# Fitting a minibinder to a DUF4252 protein

An oily protein surface with charges along its edges poses a chemical problem: a binder must cover the hydrophobic side chains without crowding them or cutting polar groups off from water. The target here, a DUF4252 domain-containing protein from Flavobacteriales, offers such a surface to a helical minibinder of 65 residues. All structures and binding changes below are a computational model's predictions, not laboratory observations.

Target sequence: MKKILLLGVFLFTLNLSFSQTTKQNVERDFINYSKLISENKIDEALEYANPKLFEVFPKENMKNLMEAVFKMPNIEYKIFSPIIKEISEVKKLENIDYIKIKTISPIEMKFTDIDLNDKNSLQMMLNSFETKFGRENVIYNQETGFFKINANKEIIASSTDDKKNWKFITIDNPRMKTLLEKVVPSEILEQ

Starting binder: MDDFEEAVSKILAAFDGFFQFLFALYDVAYDSDGNPNPPAFNSIGKDFDKIIKKAAKEFKKSIKK

The predicted pose of the binder on its target:
Amino acid sequence: MKKILLLGVFLFTLNLSFSQTTKQNVERDFINYSKLISENKIDEALEYANPKLFEVFPKENMKNLMEAVFKMPNIEYKIFSPIIKEISEVKKLENIDYIKIKTISPIEMKFTDIDLNDKNSLQMMLNSFETKFGRENVIYNQETGFFKINANKEIIASSTDDKKNWKFITIDNPRMKTLLEKVVPSEILEQ
Amino acid sequence: MDDFEEAVSKILAAFDGFFQFLFALYDVAYDSDGNPNPPAFNSIGKDFDKIIKKAAKEFKKSIKK
């Protein structure tokens, strides 16, 4: 009895320590990934994407698309460090470790070619952003012309090297269901 | 938008939550049938549509190895 309780306490303590190390590795990799995106360092950021995504859409094509979007001339962006709200426990399927991350990702954007002094145009933009992100997550700054948006995101982190290094894909867009089912097991998407 | 261009758009949105924000702008610029909604279409929808179409064309070329 007493030796079994000591073993149980020891095993429980090891699991807590291992879980903390795993969450630290996921957080490290996610913060590095997010920083590379915010700094427009696309080549480096692509190394943090779930590699199964590139089986569907080649990496060079993704790079060219991202570069074109970041260079759109009529939009100014400020992408801020994400706020991690939740990191799930690990689920293992077919020798791949999975974690779900929930975040708030602050973004500011300004549109230089939409006349937002037109109240109808401003209200349409606000309604669209508020519908997509929630009313409490959208603020328009009349003095600067920036929309400030706190985007809620759900991300699946995956590791093929026993929880040491993590790769990411966002899963919170319902338009993406067919693609996401090719990249992430349905069991993981539905949790 | 043809099926290939739509697939490219969806792939981009899954990669980065930032692009979901740009797809929200697309939803303002287009109705559910894909028809333009001025005034937003005349600004950002046109530029985004051009980017997606170019990417789809380049993707088609890249798979013809």
């Amino acid at each position: 009895m007493k030796k079994i309780l000591l073993l149980g306490v020891f095993l429980f303590t090891l699991n807590l320590s291992f879980s903390q190390t795993t969450k630290q590795n996921v957080e490290r990799d996610f913060i590095n990934y997010s920083k590379l995106i915010s700094e427009n360092k696309i080549d480096e950021a692509l190394e943090y994407a779930n590699p199964k995504l590139f089986e569907v859409f080649p990496k060079e094509n993704m790079k060219n698309l991202m570069e074109a979007v970041f260079k759109m001339p009529n939009i100014e962006y400020k992408i801020f460090s994400p706020i991690i709200k939740e990191i799930s426990e690990v689920k293992k399927l077919e020798n791949i470790d999975y974690i779900k991350i929930k975040t708030i990702s602050p973004i500011e954007m300004k549109f230089t070619d939409i006349d937002l002094n037109d109240k109808n145009s401003l209200q349409m933009m606000l309604n669209s952003f508020e519908t997509k992100f929630g009313r409490e997550n959208v603020i328009y700054n009349q003095e600067t012309g920036f929309f400030k948006i706190n985007a809620n995101k759900e991300i699946i982190a995956s590791s093929t090297d026993d929880k040491k290094n993590w790769k990411f894909i966002t899963i919170d867009n319902p338009r993406m269901k067919t693609l996401l089912e090719k990249v992430v097991p349905s069991e993981i998407l539905e949790q | 938008m043809d099926d290939f261009e739509e697939a490219v758009s969806k792939i981009l949105a899954a990669f980065d939550g930032f692009f979901q924000f740009l797809f929200a702008l697309y939803d303002v610029a287009y109705d559910s049938d894909g028809n333009p909604n001025p005034p937003a279409f005349n600004s950002i929808g046109k530029d985004f549509d051009k980017i997606i179409k170019k990417a789809a064309k380049e993707f088609k070329k890249s798979i013809k190895k």

Initially, the binder's first helix lies against target F57, L65 and M176. F15, in the following loop, sits among target I37, L46, A49, M62 and M66. The second helix runs from target F70 toward F129 and K132, and the third passes target M72 and L65. Each variant is built on the best design so far and compared with it. Residues belong to the binder unless marked as the target's.

1. A14Y with A24F underperforms in silico. A14 originally hydrogen-bonds backbone to backbone with target T170, while A24 rests against target K132 and F133. Aromatic rings may be too bulky for these close approaches, but the variant cannot be placed reliably, and either substitution could be responsible.

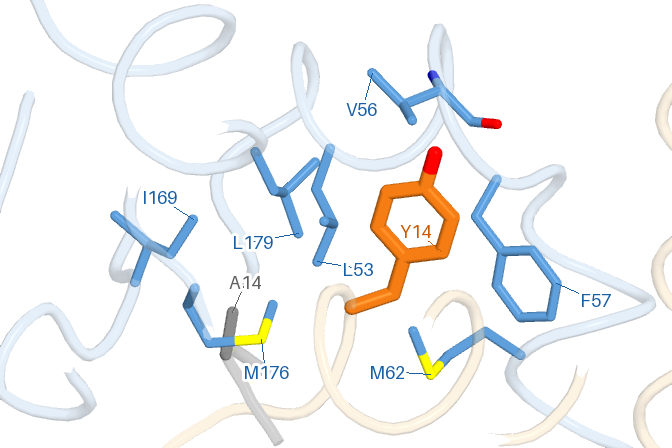
A14Y, laid onto the earlier pose near target L53, I169 and M176, with the old side chain gray, the new one orange and target residues blue. In every panel, a dashed line is a polar contact in that particular model; the text goes by what most predictions agree on, which may be fewer bonds.

2. K10V with F59M leaves predicted affinity about the same. Position 10, in the first helix, trades target M176 for F57 and L179. In the third helix, methionine keeps the phenylalanine's contact with target F57 but loses P58. One hydrophobic arrangement seems to replace another, and the starting design stays.

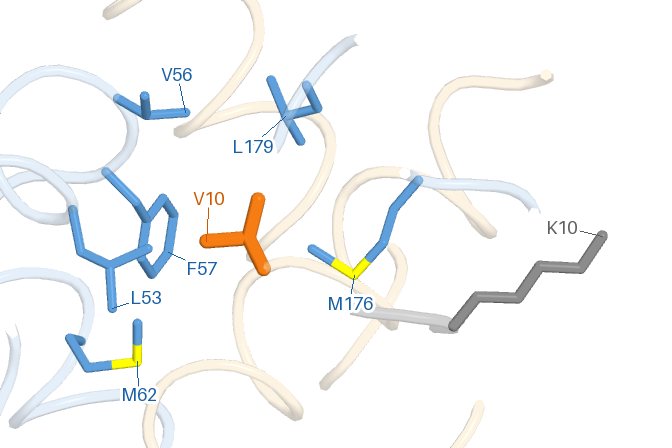
K10V near target F57, M176 and L179, with the old binder laid onto the new pose.

3. L12R with E58D is computed to be roughly neutral. Arginine gives up the leucine's packing against target L65 and only grazes target D172. The shorter aspartate loses a hydrogen bond involving the backbone at target N61. Neither original contact appears essential here, and neither substitution is kept.

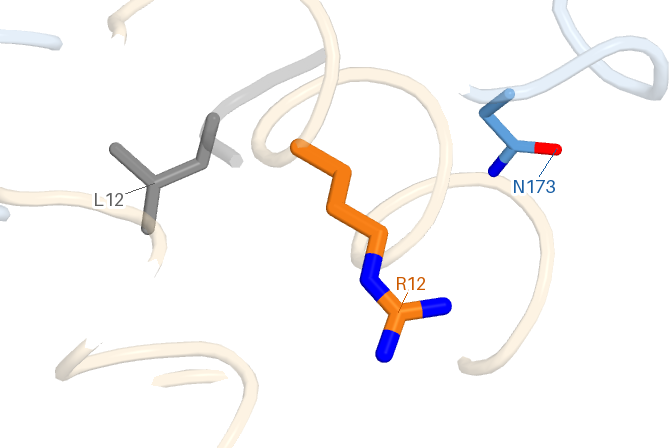
L12R near target N173, with the old binder laid onto the new pose.

4. F19M with E58L is expected to reduce affinity. F19, in the second helix, had covered target M66 and V69, and E58 had bonded to target N61. No dependable pose emerges. Since that bond was just lost at little cost, suspicion falls on the missing ring, although leucine at 58 could bring its own trouble.

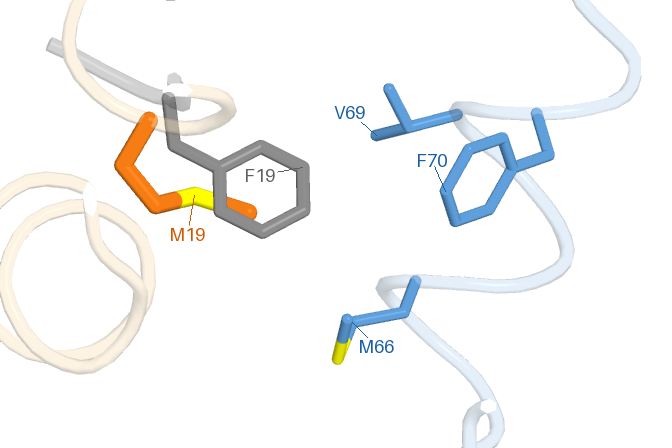
F19M beside target M66, V69 and F70.

5. A24V with F48D is computed to be unfavorable. The model again cannot settle on a binding geometry. Valine adds a branch where alanine met target K132 and F133, and aspartate puts a charge where the third helix covered target M72. Either crowding or a poorly solvated charge could explain the result.

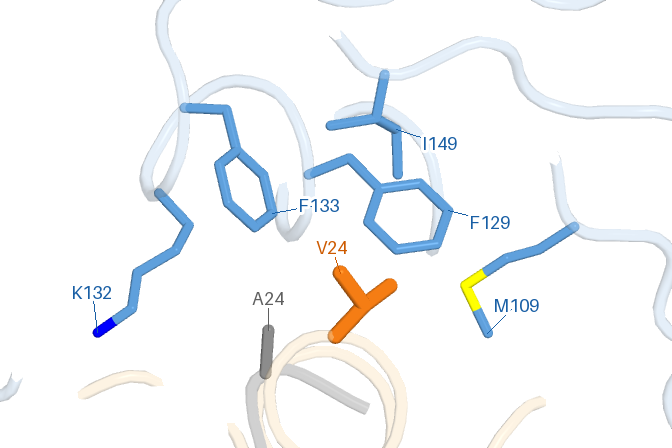
A24V among target M109, F129, K132 and F133.

6. D27A with F59Y outperforms in silico and becomes the best design so far. D27 had formed salt bridges with target K132 and R175. Alanine instead nestles against target S128, F129 and K132, with a backbone hydrogen bond to S128. Tyrosine preserves the packing on target F57 and P58. Close fit at 27 may be worth more than exposed charge pairs, though the substitutions are not tested separately.

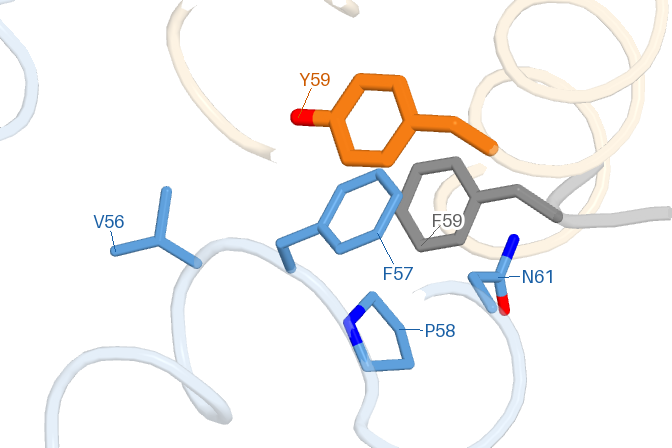
F59Y beside target F57, P58 and N61.

7. Together, F15Y, F23Y, V28I and S62A underperform in silico. Y15 keeps target M62 and M66 but loses Y33, I37, L46 and A49, suggesting that its hydroxyl suits this oily pocket poorly. Y23 retains target F133 but loses K132, I28 adds target M125, and position 62 remains peripheral. The pocket is the likeliest source of the setback, though it is not isolated.

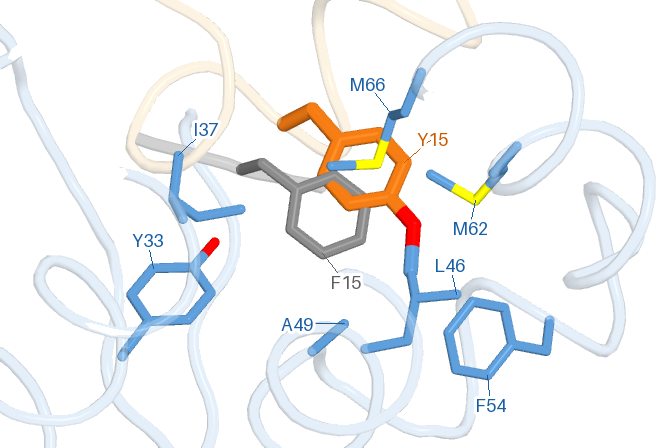
F15Y among target Y33, I37, L46, A49, M62 and M66.

8. The combination of S9F, L22Q, N37H and F48L is expected to enhance affinity, and all are carried forward. F9 leaves the serine's contact with target M176, Q22 lets go of target V69, H37 brushes target M124 and S128, and L48 still covers target M72. These contacts offer little explanation. The benefit may be indirect, since K10 now packs against target M176 and bonds to the backbone of target R175, while V8 reaches target L65.

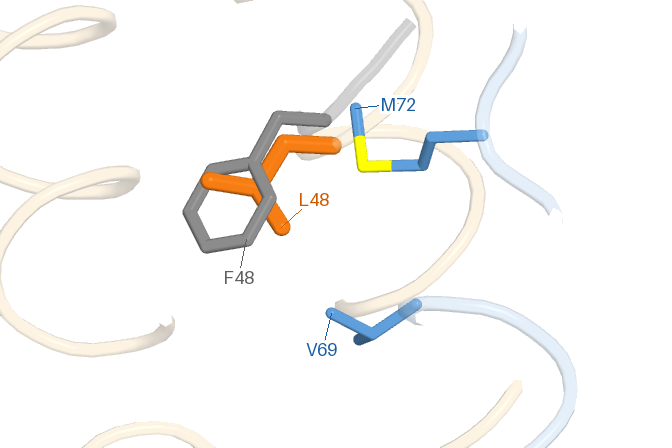
F48L beside target V69 and M72.

9. A14V with F15W makes little difference in silico. Valine adds packing against target M176, L179 and L180 but loses the backbone bond to target T170. Tryptophan keeps the phenylalanine's pocket contacts and extends to target Y33 and I37. Extra packing may offset lost hydrogen bonding, and the best design so far is unchanged.

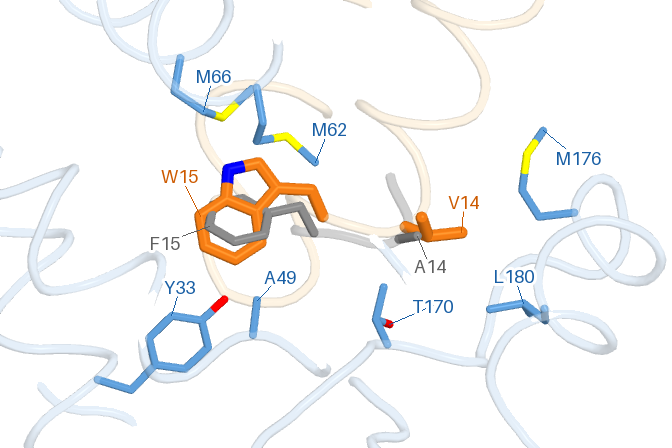
F15W and A14V with target Y33, M62, M66, T170 and M176.

10. K10E with Q22L is computed to be favorable, and both are kept. Glutamate loses the lysine's bond to the backbone of target R175 but still lies against R175 and M176. A negative charge plausibly suits that arginine, although no salt bridge appears. The restored L22 lightly touches target V69, where glutamine had no lasting contact, and L12 gains target M66.

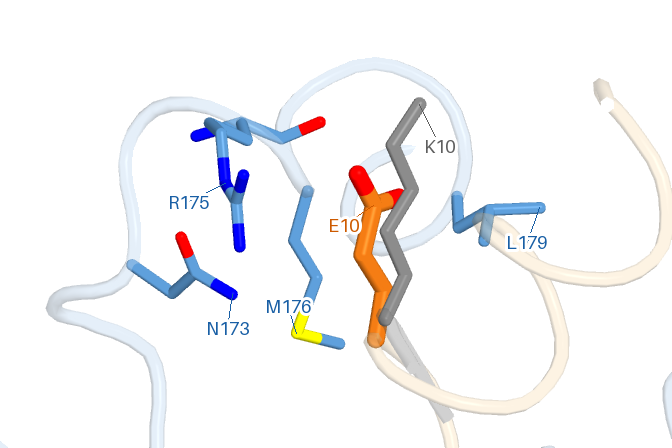
K10E near target R175, M176 and L179.

11. A14E with Y30K is expected to reduce affinity sharply. Glutamate loses the alanine's packing on target L53 and I169, and the backbone-to-backbone pairing with target T170 gives way to a different hydrogen bond. The binder shifts, pulling F15 off target L53 and F54. Loop residue Y30 only skimmed target S128, and lysine makes no lasting contact, so a charge in the hydrophobic niche at 14 is the more likely cause.

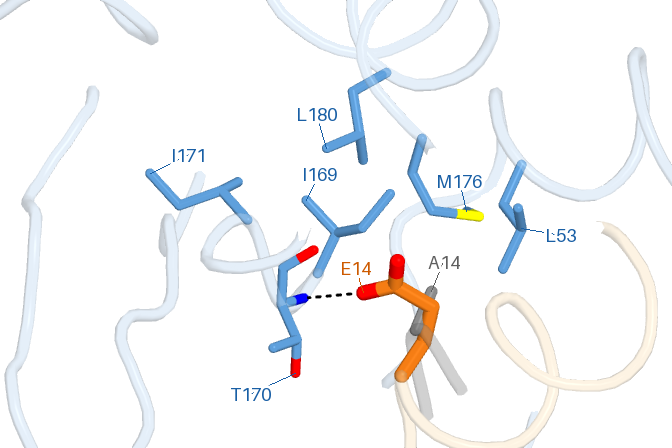
A14E near target L53, I169, T170 and M176.

12. G17V with I44V underperforms in silico. Valine at loop position 17 packs against target I37 and I79, which glycine hardly reached. In the third helix, shortening I44 loosens its contact with target F111, and elsewhere L12 and F15 lose target M66. The loop may need glycine's flexibility, or the lost packing may outweigh the new.

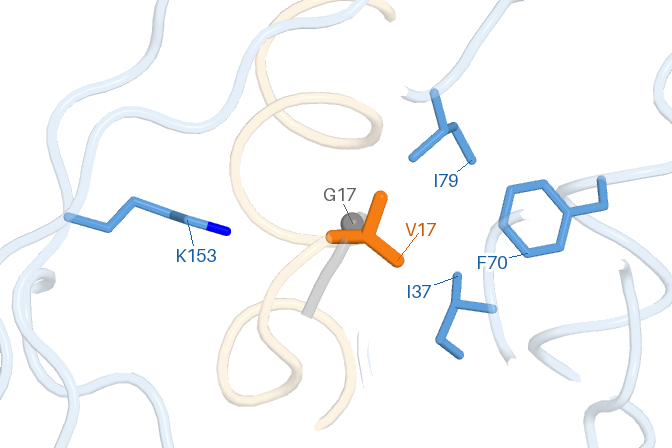
G17V near target I37, F70, I79 and K153.

13. Q20N with L25R is computed to be unfavorable. The shorter asparagine gives up the glutamine's packing on target I107 and hydrogen bond to target K153, meeting target K132 instead. Arginine leaves the leucine's patch of target M72, I75 and M109 for F111. The pose moves, consistent with too little reach at 20, an unwelcome charge at 25, or both.

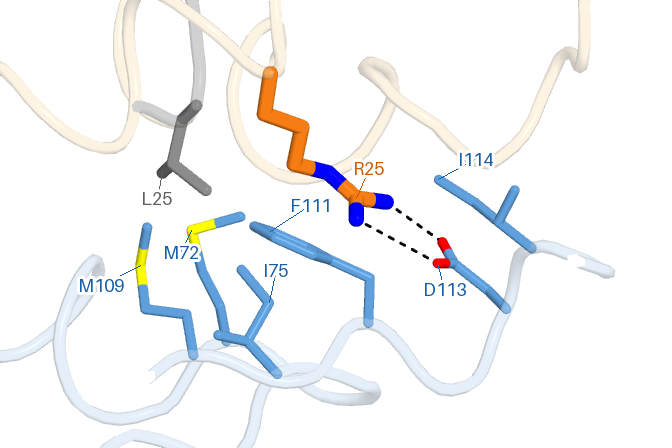
L25R near target M72, I75, M109 and F111.

14. I11M with F18V outperforms in silico, giving a new best design so far. Methionine exchanges target V56 for L53 while keeping F57, M62 and L179. Valine, in the second helix, holds target M66 and F70 but releases I37 and V69. A flexible chain at 11 and less bulk at 18 may let the helices seat more comfortably, though their separate contributions are unknown.

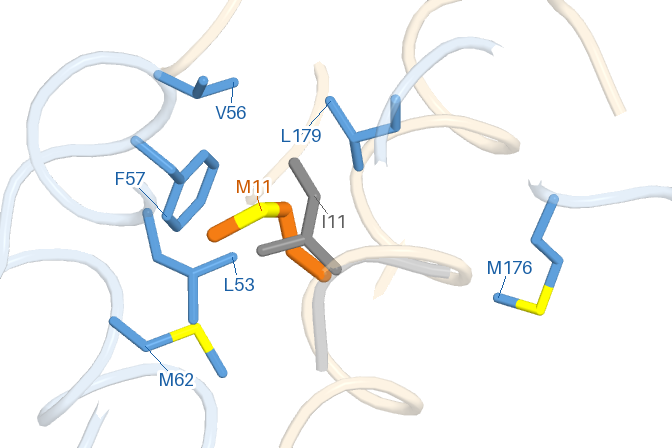
I11M among target L53, V56, F57, M62 and L179.

15. A14Y with Y30S underperforms by a wide margin in silico. Tyrosine keeps the backbone bond to target T170 and adds one to the backbone of target N173, but abandons target L53 and I169. S30 loses the slight touch on target S128. With valine tolerated earlier, position 14 seems to prefer a small hydrophobic side chain. Still, both steep declines also replace Y30, which may matter in ways its contacts do not show.

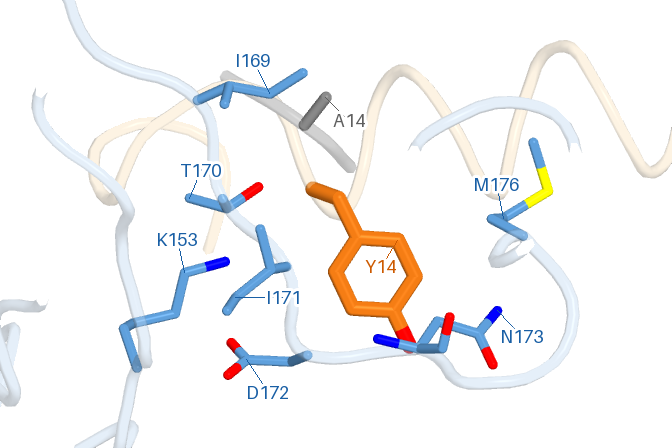
A14Y near target I169, T170, N173 and M176.

16. Q20D with A24R is expected to reduce affinity. Aspartate forms salt bridges with target K132 and K153, but loses the glutamine's packing on target S105 and I107 and approaches the like-charged target D172. Arginine leaves the alanine's place on target M109 and F133 for F129 and K132, with a backbone bond to target S128. The binder shifts and M11 loses target L53 and M62, so the new polar contacts apparently fail to repay the disrupted packing.

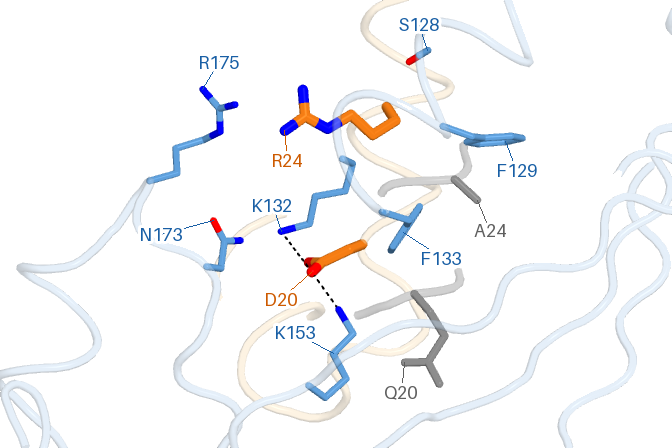
Q20D and A24R near target S128, F129, K132, F133 and K153.

The best design overall is variant 14, which carries S9F, K10E, I11M, F18V, D27A, N37H, F48L and F59Y. It far outperforms the start in silico, and its interface is predicted with confidence.

Final binder: MDDFEEAVFEMLAAFDGVFQFLFALYAVAYDSDGNPHPPAFNSIGKDLDKIIKKAAKEYKKSIKK

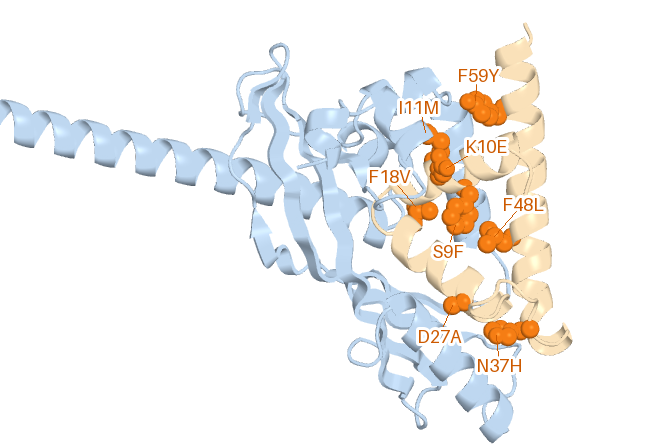
The final complex, with the target pale blue, the binder pale orange and side chains that differ from the start as orange spheres.

The predictions favor a closely fitted hydrophobic interface, with the caveat that every substitution was tried in company. At one end, they favor methionine at 11 against target L53 and F57, alanine at 14 beside target I169 and T170, and a hydroxyl-free aromatic at 15 in the pocket around target L46 and M66. Along the second helix, V18, F21, L25 and V28 cover the target's surface from F70 to F129, with small alanines at 24 and 27. I44, L48, I51 and Y59 supply hydrophobic cover from the third helix. Polar groups fit where they have a suitable neighbor: E10 near target R175, and D16 and Q20 at target K153.

The predictions argue against bulk or charge at 14 and 24, charge at 25 and 48, shortening Q20 or I44, and replacing G17, F19 or Y30 without good reason. On this target, a new salt bridge or hydrogen bond looks like a poor trade if it costs the binder its hydrophobic fit.